# Side-chain swaps in a nanobody designed against a Sphingomonas GFA family protein

The target was a GFA family protein from Sphingomonas, with the sequence: MTIARPAPRFTAIRKARRDRAMTMSEGGYLCGKVRYRISAEPTDAGWCHCRNCQLNSGSPAMAFANVPVADFAFIAGDTLVGRYQSSEIGHRAFCTACGTPLYFKAEEEESIAFSIATLDAPETVTPGYHIFYASHIAWAGAADDLPRYAKLRSDGDPL

The site consisted mostly of loops, rich in acidic residues, alongside a few largely nonpolar strand positions.

The binder was a 125-residue nanobody (VHH), which began as: EVQLLESGGGEVQPGGSLRLSCAASGFRIKFFYMSWYRQAPGKQREWVSTITFLGDTNYAESVKGRFTISRDNAKNTLYLQMSSLRAEDTAVYYCAKYKGTGFFAGITEDSIDYWGQGTLVTVKP

Here is the predicted structure of the unmutated complex.
């Protein structure tokens, strides 16, 4: 197993590929070979405690945020990106070299839910809620004051 | 091509019941949030009920306990069972499809990408 620190953030010299955002964020994976760029501010950041997120991440919950598909691009190593159809609704991307989970993409959505922790500066995106909290692992309960939804936010009020 | 075809509207006495149907084609309703909305004359369209892709349901306060949203994934059809109808329930009822699953990204009215043509429900005075 190759342990690699994320590469330093590339200094963007070229104008953004789309004229929709002024902010560029970059991220990478454990191996340093897969790099991506986000050209819009991530939205809808939260913690997911569902069983699939637990298994995919190897962690009690996954911190995610959303960007439109058009604002997410691989800038290095995209041939190392594997995809696994984890359910009927979508697939999960991961690095075939190091295993780092990348994103979840629902087949019928125009956005990608990516792991906040893979950003070069993950502290710039803050989760605002917990979803699928009914499935949380008992020893990994949240200690914050964020709203906790038993399933999805659209399914009802927070616990 | 996506189509939403409502039916089952009509005239009914106060306290009566109706079942609205929304036959969907061009997509599989099991993967999407689906809603009923209504618009009374001279008023803005208002949300009535939603069913999520997980099958969980939610209702506007004004219809809780009287209306039931459901779906039949095999028939690709959404339903609204209305009971204890009142004069203020008179409206054109619309079926709405959201453009995403809402799993990680939030769902709002701006997420609706298709509307049906509507079916009129009239509750007599």
């Amino acid at each position: 197993m190759t342990i690699a620190r994320p590469a330093p953030r590339f200094t963007a010299i070229r104008k953004a590929r789309r004229d929709r955002a002024m902010t560029m964020s970059e991220g990478g994976y454990l191996c340093g070979k897969v790099r991506y760029r986000i050209s819009a501010e991530p939205t809808d950041a939260g913690w997911c405690h569902c069983r699939n997120c637990q298994l995919n991440s190897g962690s009690p919950a996954m911190a995610f945020a959303n960007v439109p598909v058009a604002d997410f691009a691989f800038i290095a190593g995209d041939t190392l990106v594997g995809r696994y159809q984890s359910s009927e609704i979508g697939h999960r991307a991961f690095c075939t070299a190091c295993g780092t989970p990348l994103y979840f993409k629902a087949e019928e959505e125009e956005s990608i839910a990516f792991s906040i922790a893979t950003l070069d500066a993950p502290e710039t995106v803050t989760p605002g809620y917990h979803i699928f909290y009914a499935s949380h692992i008992a020893w990994a309960g949240a200690a914050d004051d964020l709203p906790r939804y038993a399933k999805l936010r659209s399914d009802g009020d927070p616990l | 091509e996506v189509q939403l075809l409502e039916s089952g509207g009509g005239e009914v006495q106060p306290g009566g019941s109706l079942r609205l149907s929304c036959a969907a084609s061009g997509f599989r309703i099991k993967f999407f949030y689906m809603s009923w909305y209504r618009q009374a004359p001279g008023k803005q369209r208002e949300w009535v009920s939603t069913i999520t892709f997980l099958g969980d349901t939610n209702y506007a306060e004004s219809v809780k306990g009287r209306f039931t949203i459901s779906r039949d994934n095999a028939k690709n059809t959404l339903y609204l069972q209305m009971s204890s109808l009142r004069a203020e329930d008179t409206a054109v009822y619309y079926c709405a499809k959201y453009k995403g699953t809402g799993f990680f990204a939030g769902i709002t009215e701006d997420s609706i990408d298709y509307w049906g043509q509507g079916t009129l429900v009239t509750v007599k005075p």

Residues are numbered sequentially along each chain, not by an antibody scheme. All structures and outcomes were computational predictions, and none was tested experimentally. Each variant was made from, and compared with, the best design so far, termed the incumbent. The starting design could not be placed reliably on the target.

## A105D

The A105D variant, set against the starting design, was a weaker predicted binder. The swap added a negative charge to CDR3, but neither design had a dependable pose from which to explain the loss.

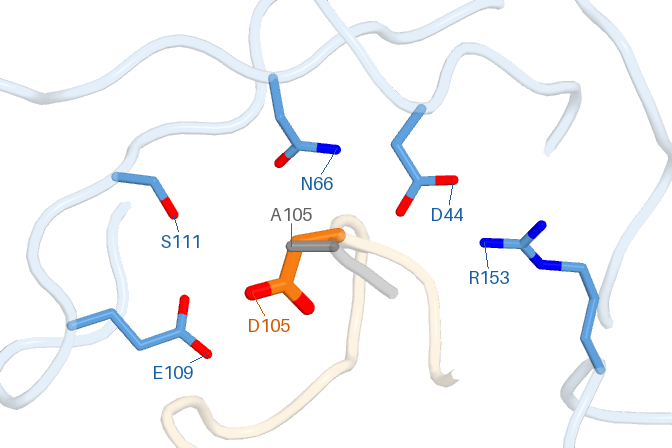
The A105D swap, with the old side chain in gray, the new in orange and target residues, including Asp44, Glu109 and Arg153, in blue. Only one of the repeated predictions is pictured each time, with dashes for its possible hydrogen bonds; the discussion ignores those that don't recur across predictions.

## F32W

F32W rendered the binder less potent in the prediction. This CDR1 residue stayed aromatic but grew larger; with placement still uncertain, no contact could be blamed.

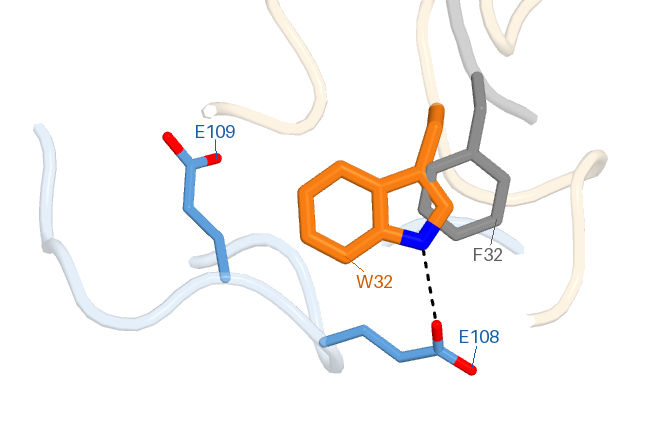
F32W beside target Glu108 and Glu109.

## Y33N

For this binder, Y33N was computed to be roughly binding-neutral and was not kept. Exchanging the CDR1 ring for a small amide left the pose unresolved.

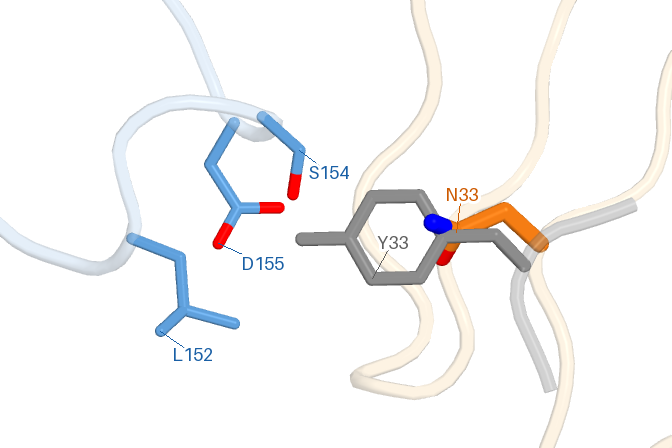
Y33N with target Leu152, Ser154 and Asp155.

## R28K

The model suggested that R28K left affinity about where it was. The swap conserved a positive charge in CDR1 and brought no reliable pose.

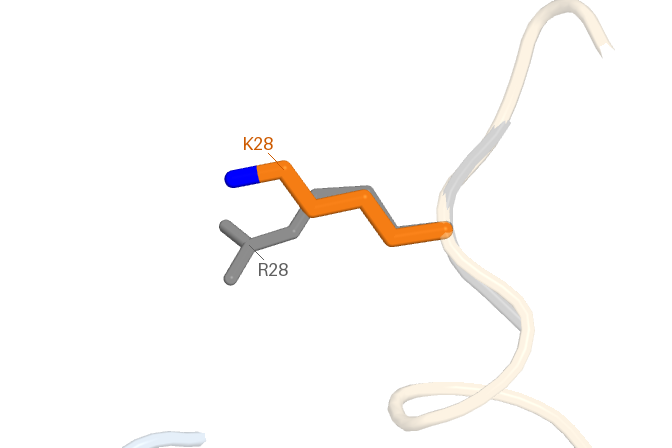
R28K, with the old binder laid onto the new pose and no target residue close enough to draw.

## Y33S and F104H

Carrying Y33S and F104H, the binder was predicted to bind worse than the incumbent. Both swaps reduced hydrophobic surface, in CDR1 and CDR3 respectively, but their effects could be neither separated nor traced to contacts.

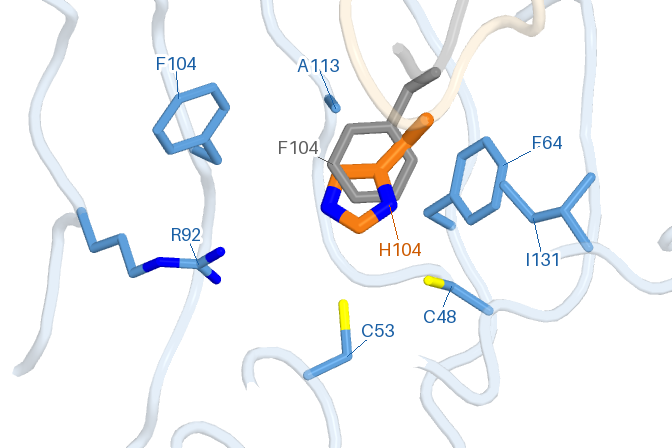
Binder F104H among target residues including Phe64, Phe104, Ala113 and Ile131.

## F31Q

Set against the incumbent, the F31Q variant was a weaker binder in the model. A polar amide replaced a CDR1 ring, again without an interpretable pose, and the starting design remained the incumbent.

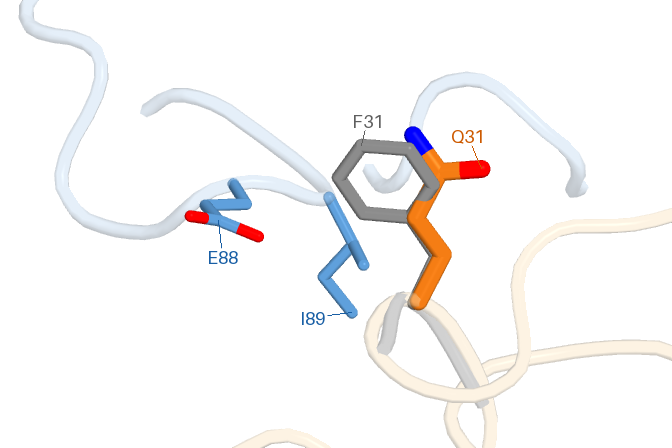
F31Q near target Glu88 and Ile89, with the old binder laid onto the new pose.

## F103L

F103L raised the binder's predicted potency, and this variant became the incumbent. The nanobody now adopted a credible pose, in which Leu103 of CDR3 lay against target Phe104 and Phe132. A smaller, branched side chain may have fitted between these aromatic residues more readily than another rigid ring.

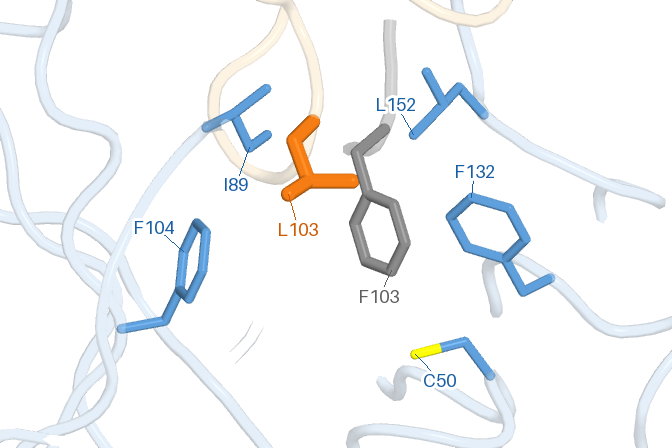
F103L with target residues including Phe104, Phe132 and Leu152.

## G106K

G106K helped predicted binding and was carried forward. In CDR3, Gly106 had made a backbone hydrogen bond to target Asp44, whereas Lys106 rested against target Arg153. The neighbouring binder Ile107 gained packing and a backbone hydrogen bond with target Ser154. In exchange, binder Phe31 left target Glu88, and binder Phe104 lost its contact with target Cys53 and its backbone bond to Asn66.

Since lysine and arginine share a charge, the benefit plausibly came from the lysine's aliphatic stem and a reseating of the loop.

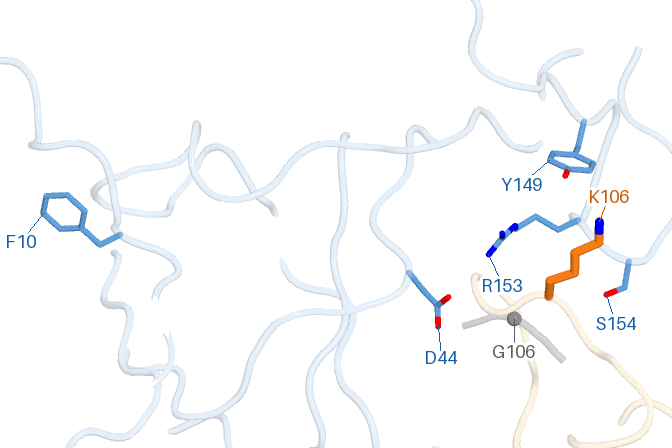
G106K with target residues including Asp44, Arg153 and Ser154.

## Y33D

The model suggested that Y33D left affinity lower than before. Binder Tyr33 had packed against target Leu152 and Ser154, whereas aspartate offered only a hydrogen bond to Ser154. Binder Thr52 gained a hydrogen bond to target Asp155, but binder Ile107 lost its backbone bond to Ser154. The new polar contacts apparently did not repay these losses, and a carboxylate near Asp155 may have added a penalty.

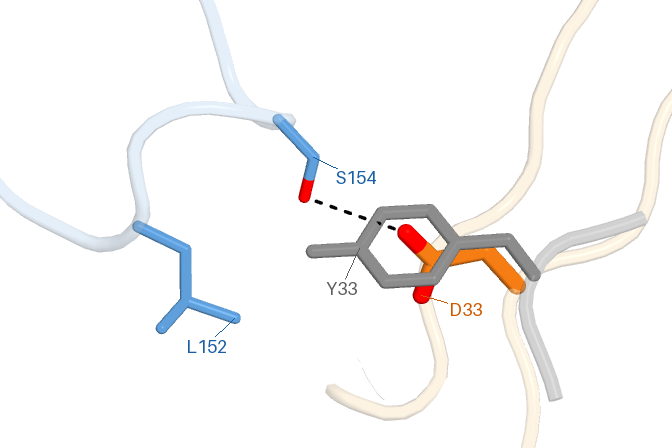
Y33D beside target Leu152 and Ser154.

## G100I and A105D

Carrying G100I and A105D, the binder was expected to bind far worse than the incumbent, and its pose became uncertain. In CDR3, Gly100 had only grazed target Glu108 and Glu109, and Ala105 had brushed target Asp44, Arg153 and Ser154. Isoleucine may have crowded the loop, and aspartate may have been repelled by Asp44. A105D had already been unfavourable alone, but its share of this loss was unknown.

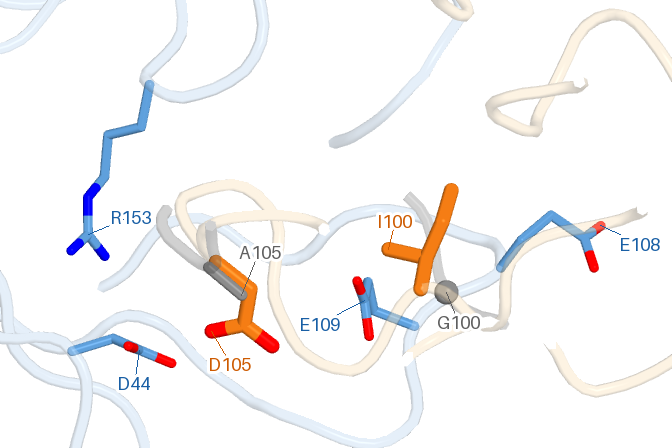
G100I and A105D laid onto the earlier design's pose, with target Asp44, Glu108, Glu109 and Arg153.

## F104Y

The F104Y variant was predicted to be about equivalent to the incumbent and was not adopted. Like phenylalanine, the CDR3 tyrosine contacted target Phe64, Asn66 and Ala113 and made backbone hydrogen bonds to Tyr129 and Arg153, although it exchanged target Ile131 for target Phe104. Binder Tyr33 gained a hydrogen bond to target Asp155 as binder Asn58 lost one. The pocket seemed to tolerate the hydroxyl without rewarding it.

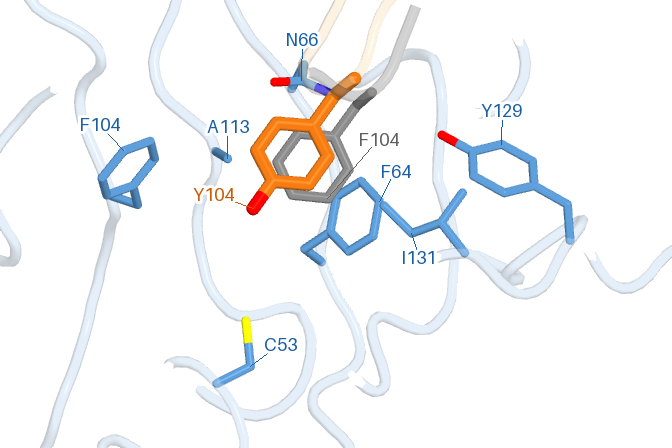
Binder F104Y among target residues including Phe64, Asn66, Phe104 and Ala113.

## I107P

I107P rendered the binder less potent in the model. Proline still touched target Ser154, but the backbone hydrogen bond from this CDR3 position disappeared, as did packing between binder Phe104 and target Ile131. A new bond from binder Tyr33 to Ser154 did not compensate. Proline lacks an amide hydrogen and restricts the backbone, either of which could explain the loss.

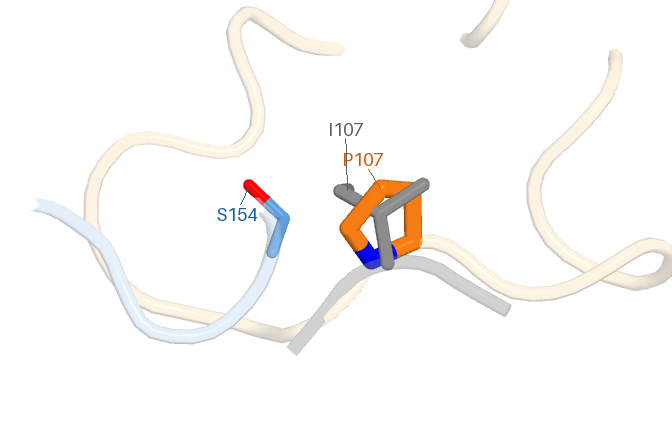
I107P beside target Ser154.

## N58R

For this binder, N58R helped computed binding and joined the incumbent. Asn58 in CDR2 had hydrogen-bonded to the backbone of target Asp155, while arginine only skimmed Ser154, Asp155 and Gly156. Elsewhere, binder Tyr33 gained a hydrogen bond to Asp155, binder Thr52 packed against it, and binder Phe31 returned to target Glu88. Binder Phe104 lost its backbone bond to target Tyr129 and its contact with Ile131.

The arginine's own contacts hardly explained the gain, which may have reflected these adjustments or a positive charge near Asp155.

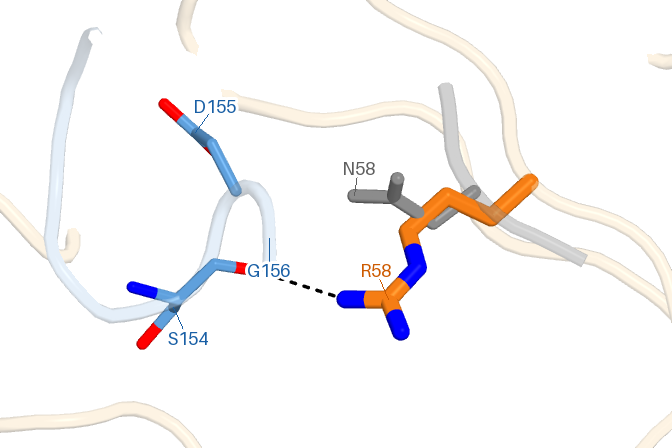
N58R with target Ser154, Asp155 and Gly156.

## R28T

According to the model, R28T left affinity essentially unchanged, so arginine was retained. Neither residue held a persistent target contact from this CDR1 position, consistent with the earlier tolerance of lysine.

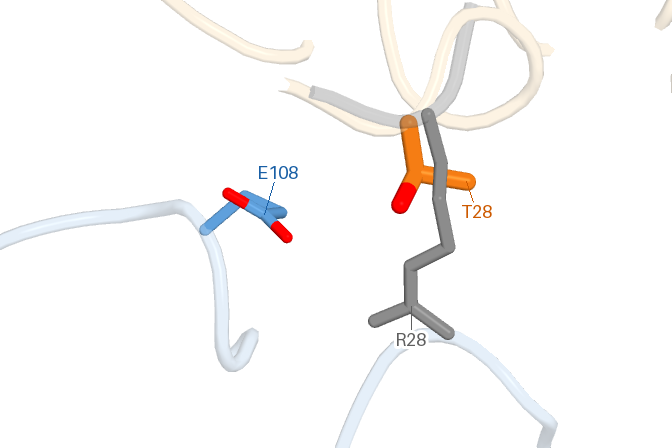
R28T near target Glu108.

## Y33A and L103F

With Y33A and the reversion L103F, the binder was predicted to bind far worse than the incumbent. Ala33 lost the tyrosine's packing against target Ser154 and its hydrogen bond to Asp155. Binder Phe103 kept contact with target Leu152 and added Phe132, but the pose shifted.

Binder Asp56 and Arg58 settled against target Asp155 and Ser154, while binder Thr52, Leu54 and Phe104 parted from target Asp155, Lys151 and Asn66, respectively. Given the results for Y33D and F103L, both swaps may have contributed.

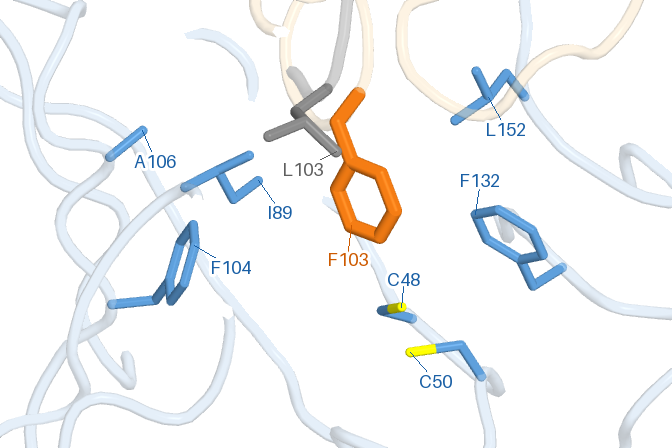
L103F among target residues including Phe104, Phe132 and Leu152.

## F32H and I107L

The variant with F32H and I107L was a stronger predicted binder than the incumbent and replaced it. In CDR1, His32 preserved the phenylalanine's packing against target Glu108 and added a hydrogen bond to it. In CDR3, Leu107 kept the backbone bond to target Ser154 but gave up the packing there. Binder Arg28 gained a backbone bond to target Glu108 and binder Phe53 met target Leu152, while binder Asp56 ceased packing against target Lys151.

A ring able to donate a hydrogen bond should suit a glutamate, but neither swap was tested alone, so neither could be credited.

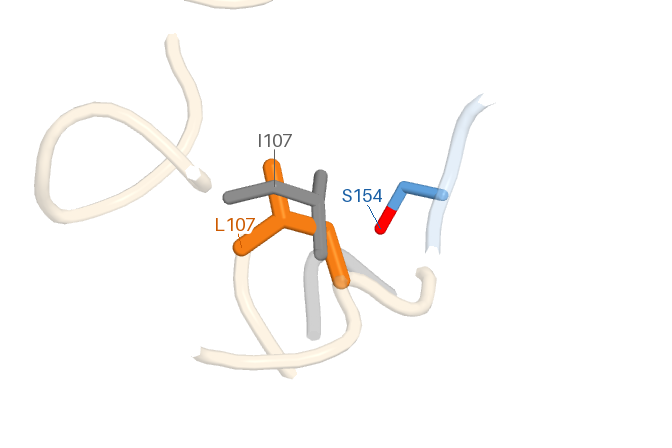
I107L beside target Ser154.

## Y33W

Y33W rendered the binder far less potent in the prediction. Tryptophan still lay against target Ser154 but lost the hydrogen bond to Asp155, which binder Arg58 now engaged. Binder Phe31 moved from target Glu88 and Ile89 to Glu107, and binder Leu54 lost target Lys151. The bulkier ring probably disturbed the seating of both CDR1 and CDR2.

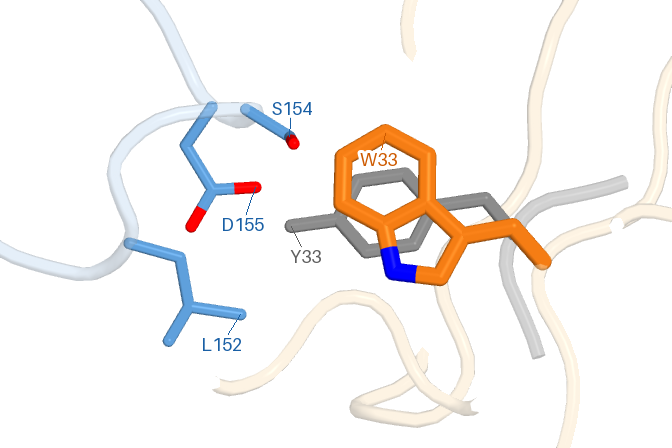
Y33W with target Leu152, Ser154 and Asp155.

## The combination of F32H, N58R, F103L, G106K and I107L

The best design overall carried these five swaps. It had a confidently modelled interface and was predicted to bind far better than the start.

Its sequence was: EVQLLESGGGEVQPGGSLRLSCAASGFRIKFHYMSWYRQAPGKQREWVSTITFLGDTRYAESVKGRFTISRDNAKNTLYLQMSSLRAEDTAVYYCAKYKGTGLFAKLTEDSIDYWGQGTLVTVKP

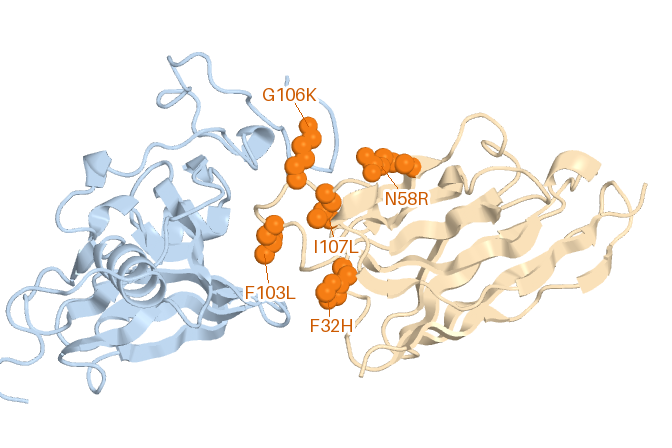
The whole final complex, with the target in pale blue, the binder in pale orange and side chains that differ from the start as orange spheres.

## What the predictions favoured

The predictions favoured a hydrophobic CDR3 centre, with Leu103 against target Phe104 and Leu152, and phenylalanine or tyrosine at binder position 104 against target Asn66 and Ala113. Beside it, they preferred Lys106 along target Arg153, and isoleucine or leucine at 107, preserving the backbone bond to target Ser154.

Around this centre, the acidic loops were best met by hydrogen-bond donors and positive charges. In the final model, binder His32, Tyr33 and Thr101 bonded to target Glu108, Asp155 and Glu109, respectively, and binder Arg58 reached the backbone of target Ser154. Salt bridges joined binder Lys30 to target Glu88, binder Asp56 to target Lys151, and binder Arg28 to target Glu107 and Glu108, although Arg28 had been replaceable earlier. Binder Phe31, Phe53 and Leu54 added nonpolar packing around target Ile89, Leu152 and Phe132.

The predictions argued against phenylalanine at binder position 103, aspartate at 105 and proline at 107, and, in the starting background, against glutamine at 31 and tryptophan at 32. Once a pose was established, every variant that replaced Tyr33 fared worse, suggesting that this position needed a moderately sized ring able both to pack and to donate a hydrogen bond.